The target is methionine--tRNA ligase, possibly just one domain of it.

Target sequence: MNNLQKNLTVSDFFKANINCGTIKKIEDFPEARNPSYKIWVDFGKELGIKQTAAQLTRVYSKNDLLGKQILAVTNFSSKRIAGFKSEFLTLGLDSDEGVVILQPERKVENGTRVY

Starting nanobody, numbered sequentially along the chain: QVQLQESGGGLVQAGGSLRLSCAASGSDLDLPKMGWYRQAPGKEREFVATIMIGGSTNYADSVKGRFTISRDNAKNTVYLQMNSLKPEDTAVYYCAVRDLWTGADFPNGGYWGQGTQVTVSS

Modelled complex:
Amino acid sequence: MNNLQKNLTVSDFFKANINCGTIKKIEDFPEARNPSYKIWVDFGKELGIKQTAAQLTRVYSKNDLLGKQILAVTNFSSKRIAGFKSEFLTLGLDSDEGVVILQPERKVENGTRVY
Amino acid sequence: QVQLQESGGGLVQAGGSLRLSCAASGSDLDLPKMGWYRQAPGKEREFVATIMIGGSTNYADSVKGRFTISRDNAKNTVYLQMNSLKPEDTAVYYCAVRDLWTGADFPNGGYWGQGTQVTVSS
């Protein structure tokens, strides 16, 4: 369907699990088609640590990202990107400078669900 | 890996119409954003229109009211209906897409087609 969605329900919104997590580990990903990092994110006790590829190299150095909180969709089926299992989708915005991440404005507990 | 195939370009007189199509192919495509850009000789590539998977659209001021972007999500195809064409619309028109998982910052790091020529004669 090519038309603008008009009838979003609360149930529709909550089909996506959007959670806060903290980047615990980050590595270069030279095998990726576009410049990317491999990141491991702590989503708290229940979700645990999950990994993904993220195209954050234009705006951020690895040191900029380590320890930062992010927002992510955690309930997609995993995908393999250049052989690396990606278990969540990092939320970000395109900008003239590159992809900019979404973060909570202040620190929250890892795993906190977005509403 | 996304491959894009544009079609529908050609020569048309001022005031005429053309419809461009761009089909995206590849495995496991999730394409939240598709768009059209153009490049006239000696100029930088410029934004024409984008459409989100949910249907919201954005247009360059120079084409508003004359061009309409649409998409068929089942076919992963984006269209550009170009009406009331002017000589200033003469350019190579490029399809670009953002893949949710493998795309970079759109449009610079997105996937691009090879382009289709549109020539508007006075």

All structures and binding outcomes here are computed, and none has been measured.

## Candidate 1: Gly54Asp, Asn108Lys, Gly110Ala

Introduce Gly54Asp, Asn108Lys and Gly110Ala, and what you get is a predicted improvement in binding. In CDR2, Gly54 only grazes the target, whereas Asp54 hydrogen-bonds to target Asn2 through backbone and rests against Leu4. In CDR3, Lys108 lies against target Arg58 despite their like charges, and Ala110 makes no lasting contact. The credit can't be divided, and all three mutations go into the new parent.

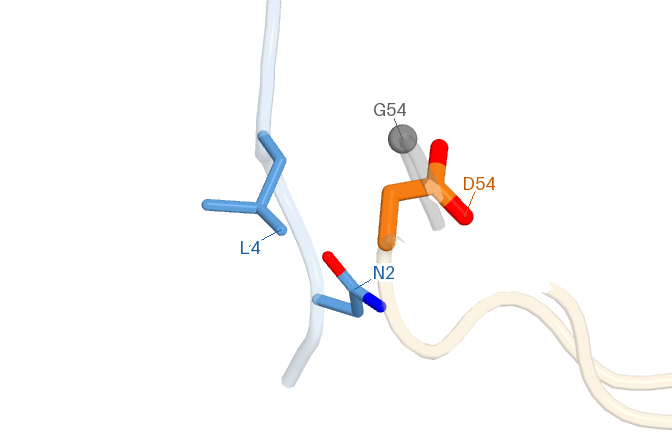
Gly54Asp beside target Asn2 and Leu4, with the old side chain gray, the new one orange and target residues blue. Dashes in these pictures mark polar contacts in a single prediction; the discussion ignores those that don't recur across predictions.

## Candidate 2: Lys108Asp

The thing to know about Lys108Asp is that it weakens the modelled interaction. An acid looks like a natural partner for target Arg58, but Asp108 never settles against it. Meanwhile, binder Asp105 loses its own salt bridge to Arg58, and binder Phe106 loses a backbone hydrogen bond to target Asp94. Disturbing those neighbors probably accounts for the drop. Lys108 stays.

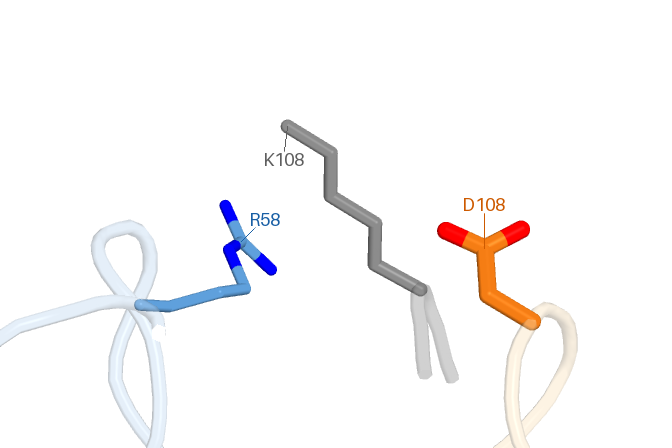
Lys108Asp with target Arg58.

## Candidate 3: Gly109Thr

For predicted binding, Gly109Thr is detrimental. This CDR3 glycine only brushes target Asn34, while threonine hydrogen-bonds to Arg33, Asn34 and Gln55. Elsewhere, though, binder Arg98 and Phe106 lose their bonds to target Asp94. My reading is that the loop shifts to fit a side chain, at a cost the new bonds don't repay.

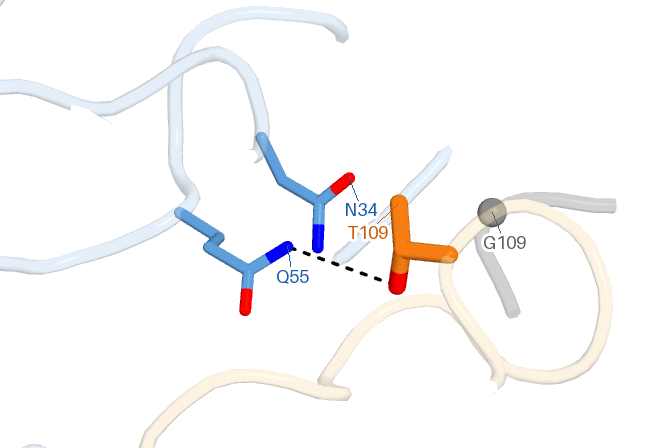
Gly109Thr with target Asn34 and Gln55.

## Candidate 4: Thr102Val

With Thr102Val, the binder is predicted to underperform the parent. Valine keeps this CDR3 position against target Ile81, but trades a backbone hydrogen bond with Asn34 for one with Gln55. Binder Trp101 also slips off target Leu89, and binder Phe106 lets go of Asp94. The two side chains are similar in shape, so threonine's hydroxyl may help set the loop's position.

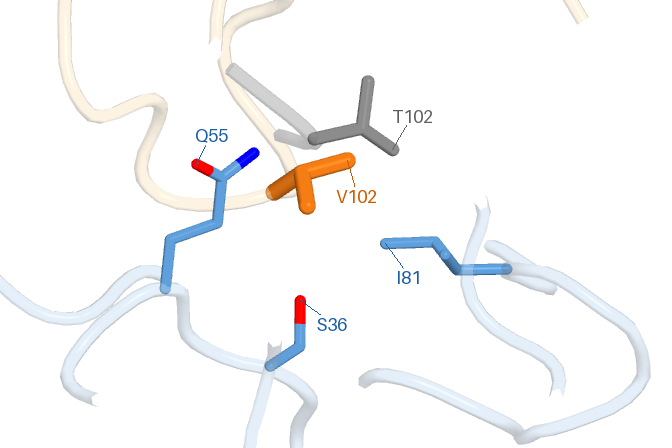
Thr102Val with target Ser36, Gln55 and Ile81.

## Candidate 5: Arg98His

Introduce Arg98His and you get essentially no shift in computed binding. Arg98, at the base of CDR3, forms a salt bridge with target Asp94, and the shorter, mostly neutral histidine finds no stable partner. That bridge appears dispensable, but with nothing gained, the parent keeps arginine.

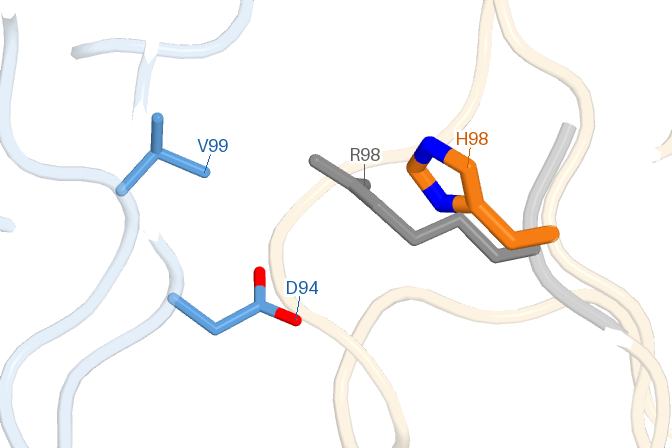
Arg98His with target Asp94 and Val99.

## Candidate 6: Pro32Asp

Pro32Asp strengthens the predicted interaction. Neither residue at this CDR1 position holds a contact with the target, so the contacts don't explain the gain. Replacing proline could change the shapes open to the loop, but that is a guess. Asp32 joins the parent.

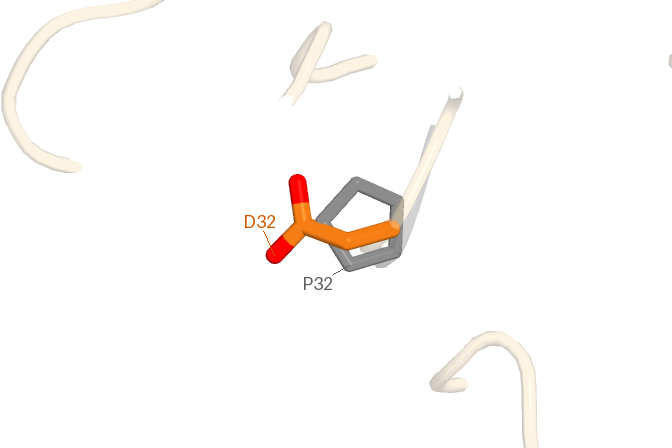
Pro32Asp, with no target residue close enough to draw.

## Candidate 7: Gly55Arg, Arg98Lys, Lys108Gly

Together, Gly55Arg, Arg98Lys and Lys108Gly are severely detrimental to predicted binding. In the parent, CDR2's Gly55 skims target Asn2, Arg98 pairs with target Asp94, and Lys108 sits near target Arg58. The mutant can't be placed reliably on the target, so there are no new contacts to interpret. The earlier tolerance of histidine at 98 casts some suspicion on the other two mutations, without singling out either.

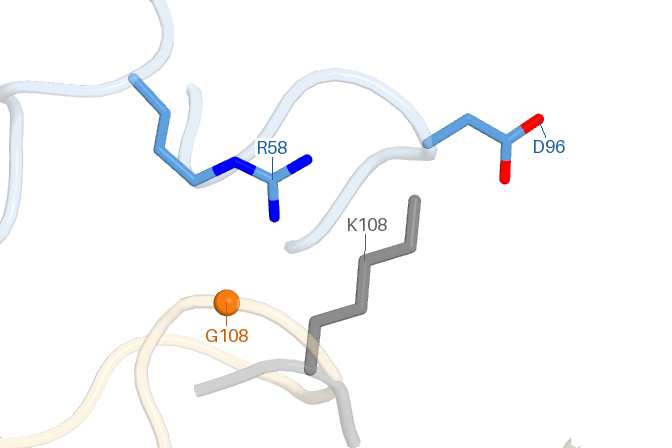
The Lys108Gly site with target Arg58 and Asp96.

## Candidate 8: Asp105Gln

The Asp105Gln binder is expected to fall short of the parent. In CDR3, Asp105 forms a salt bridge with target Arg58 and sits against Gly98. Glutamine still hydrogen-bonds to Arg58, and also reaches target Asp94 and the backbone of Ser95. Neutral contacts seem a poor substitute for the charge pair.

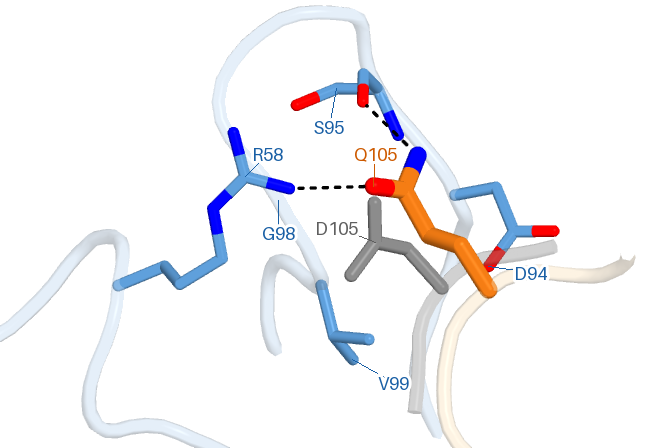
Asp105Gln with target Arg58, Asp94, Ser95, Gly98 and Val99.

## Candidate 9: Asp30Asn, Asp105Leu, Tyr111Asp

Combine Asp30Asn, Asp105Leu and Tyr111Asp, and what you get is a decline in modelled binding. In CDR1, the salt bridge from position 30 to target Lys79 becomes a plain hydrogen bond. Leu105 gives up target Arg58 and leans on Asp94. In CDR3, Asp111 replaces tyrosine's packing against target Arg33 with a salt bridge. Losing the charge at 105 fits the previous result, though none of these mutations is isolated.

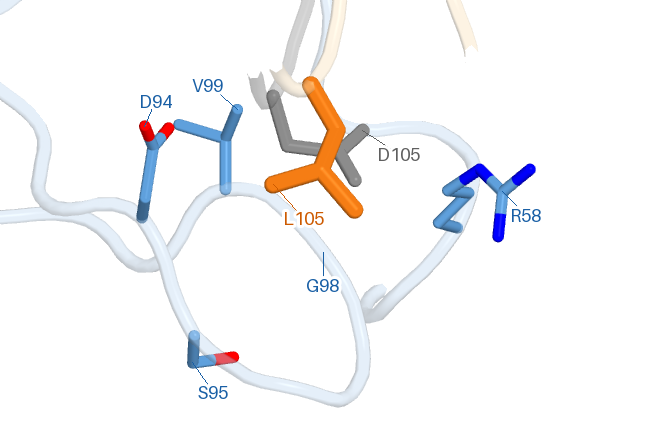
Asp105Leu with target Arg58, Asp94, Ser95, Gly98 and Val99.

## Candidate 10: Asp28Tyr

The thing to know about Asp28Tyr is that it is predicted to weaken binding. Asp28 in CDR1 nestles against target Lys79 and makes a backbone hydrogen bond with it, while tyrosine hardly reaches that residue. A small acid probably suits the lysine better than a bulky neutral ring does.

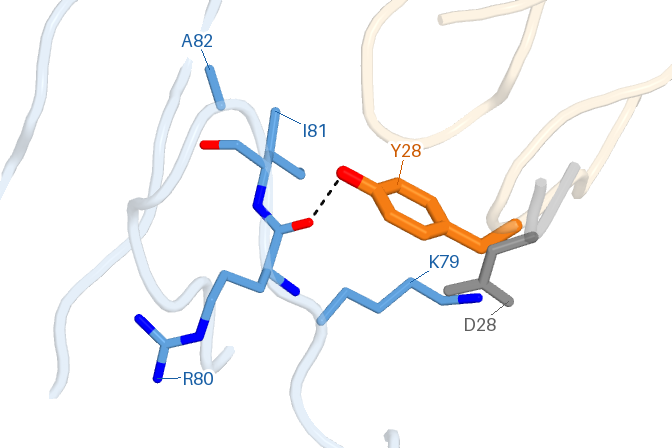
Asp28Tyr with target Lys79, Arg80, Ile81 and Ala82.

## Candidate 11: Gly103Leu

For predicted binding, Gly103Leu is beneficial. Glycine at this CDR3 position makes only glancing contact with target Asn34 and Gln55. Leucine settles against target Ala54, Thr90 and Val99, and covering that largely nonpolar patch is the likely source of the gain.

The neighbors adjust too. Binder Asp99 gains a salt bridge to target Lys79, and binder Thr102 moves its backbone hydrogen bond from Asn34 to Gln55. Binder Trp101 gives up its contacts with target Gln55 and Ile81. Leu103 is carried forward.

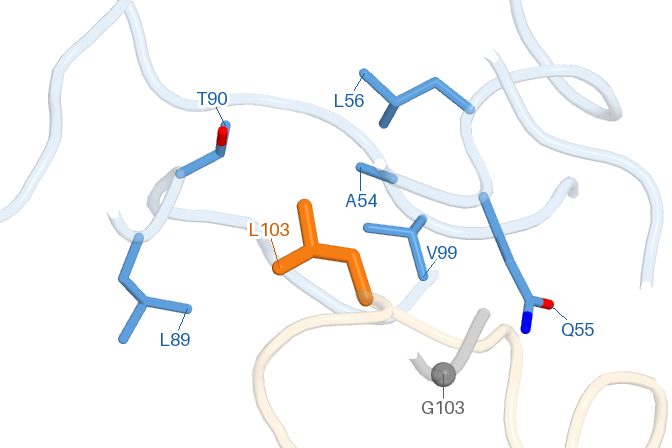
Gly103Leu, with the old binder laid onto the new pose, among target Ala54, Gln55, Leu56, Leu89, Thr90 and Val99.

## Candidate 12: Asp32Ser, Lys108Asn, Ala110Gly

With Asp32Ser, Lys108Asn and Ala110Gly, the binder is predicted to do worse than the parent. Position 32 still has no stable contact, and 110 still just grazes target Asn34. Asn108 removes the like-charge pairing with target Arg58 but scarcely touches it. These contacts offer little explanation, and the loss can't be pinned on one mutation.

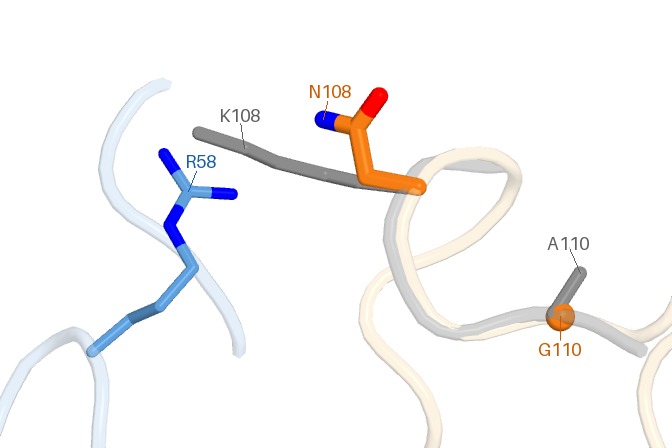
Lys108Asn and Ala110Gly with target Arg58.

## Candidate 13: Gly109Asn

Introduce Gly109Asn and computed binding declines. In the current parent, Gly109 makes backbone hydrogen bonds to target Asn34 and Gln55. Asparagine keeps the first and lies against Asn34, but loses the second. Since threonine also fared worse, this position probably benefits from glycine's small size or backbone freedom.

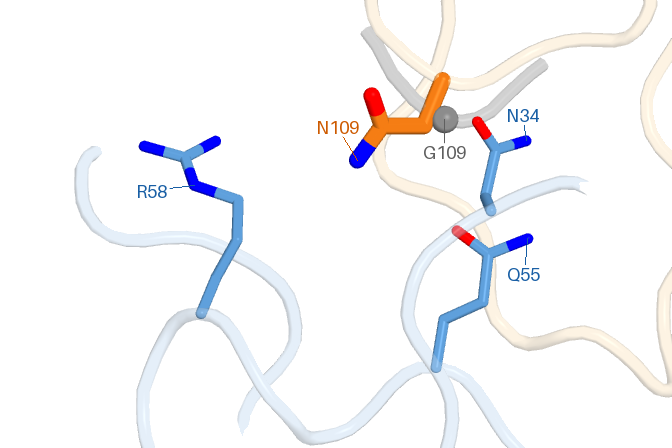
Gly109Asn with target Asn34, Gln55 and Arg58.

## Candidate 14: Ala104Gly

Ala104Gly leaves the predicted interaction about where it was. Both residues at this CDR3 position only skim target Gln55 and Val99. There are small adjustments elsewhere, such as binder Leu103 reaching target Leu56, but the alanine's methyl group seems to matter little. The parent keeps Ala104.

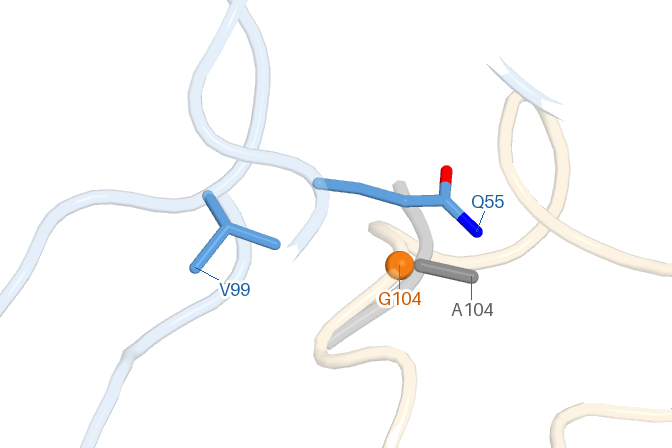
Ala104Gly with target Gln55 and Val99.

## Candidate 15: Trp101Leu

For modelled binding, Trp101Leu is detrimental. This CDR3 tryptophan spreads across target Phe76, Lys79, Ser86, Phe88 and Leu89, whereas leucine reaches only Phe76 and Lys79. Binder Thr102 and Leu103 pick up some packing, apparently too little to compensate. Leucine is hydrophobic, but it probably lacks the area to cover this site.

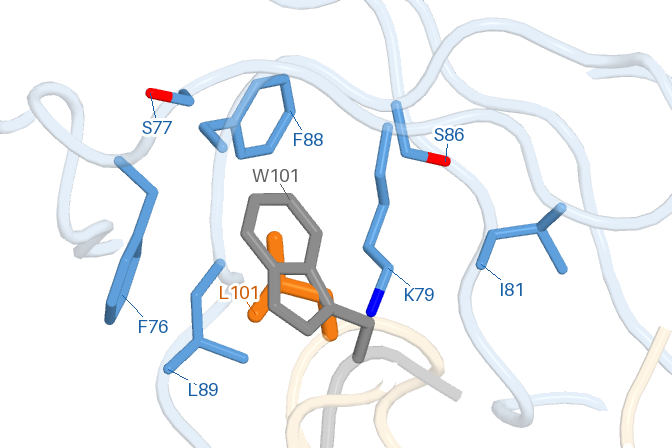
Trp101Leu with target Phe76, Ser77, Lys79, Ile81, Ser86, Phe88 and Leu89.

## Candidate 16: Lys33Arg

The Lys33Arg binder is predicted to perform like the parent. Lysine at this CDR1 position hardly contacts target Asp94, while arginine forms a salt bridge with it. As with Arg98His, pairing with Asp94 seems to make little difference, and Lys33 stays.

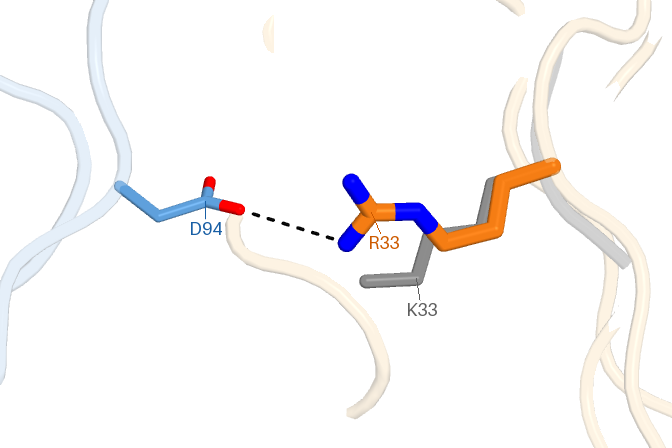
Binder mutation Lys33Arg with target Asp94.

## Candidate 17: Asp105Glu

Introduce Asp105Glu and you get no clear shift in predicted binding. Glutamate preserves the salt bridge to target Arg58, although the packing against Gly98 goes, as does binder Arg98's bridge to target Asp94. Set beside the similarly sized glutamine, this suggests that charge matters more than length at 105. The parent keeps aspartate.

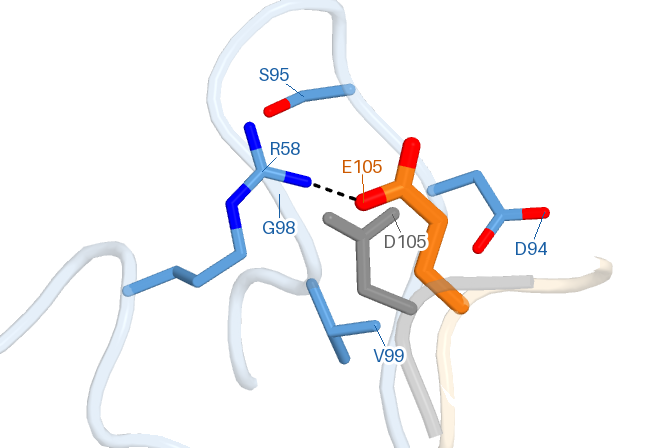
Asp105Glu with target Arg58, Asp94, Ser95, Gly98 and Val99.

## The design and its target

The best design is candidate 11, which carries Pro32Asp, Gly54Asp, Gly103Leu, Asn108Lys and Gly110Ala. It is predicted to bind far better than the starting nanobody, and its interface is modelled with confidence.

Final sequence: QVQLQESGGGLVQAGGSLRLSCAASGSDLDLDKMGWYRQAPGKEREFVATIMIDGSTNYADSVKGRFTISRDNAKNTVYLQMNSLKPEDTAVYYCAVRDLWTLADFPKGAYWGQGTQVTVSS

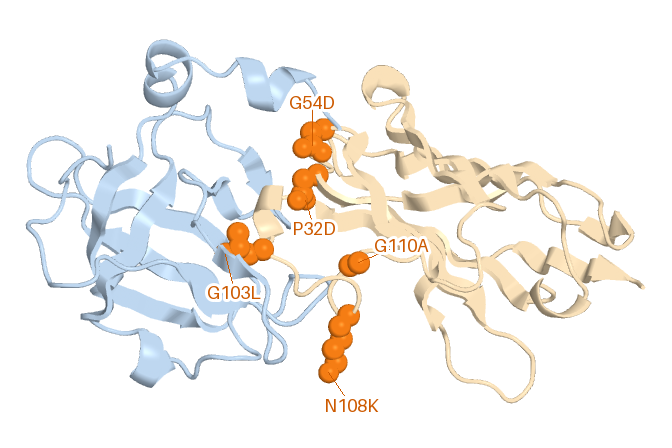
The final complex, with the target pale blue, the binder pale orange and side chains that differ from the start as orange spheres.

The predictions favor a CDR3 with two hydrophobic anchors. One is a large aromatic at 101, covering the target surface around Phe76, Phe88 and Leu89. The other is leucine at 103, against target Ala54, Thr90 and Val99. Threonine is preferred over valine between them, and glycine at 109 allows backbone bonds to target Asn34 and Gln55.

Around those anchors, the predictions favor acids facing the target's basic residues. Aspartate or glutamate at 105 pairs with target Arg58, while binder Asp28, Asp30 and Asp99 gather around target Lys79, though only Asp28 of that trio is tested alone. Asp32 and Lys108 are favored for less obvious reasons, and Asp54 and Ala110 are supported only as part of a group. Binder position 104 and salt bridges to target Asp94 appear to matter little.

On these predictions, avoid shrinking Trp101, neutralizing 105, putting a bulky ring at 28 or adding a side chain at 109. Also avoid choosing by charge alone at 108, where an acid near target Arg58 does worse than lysine.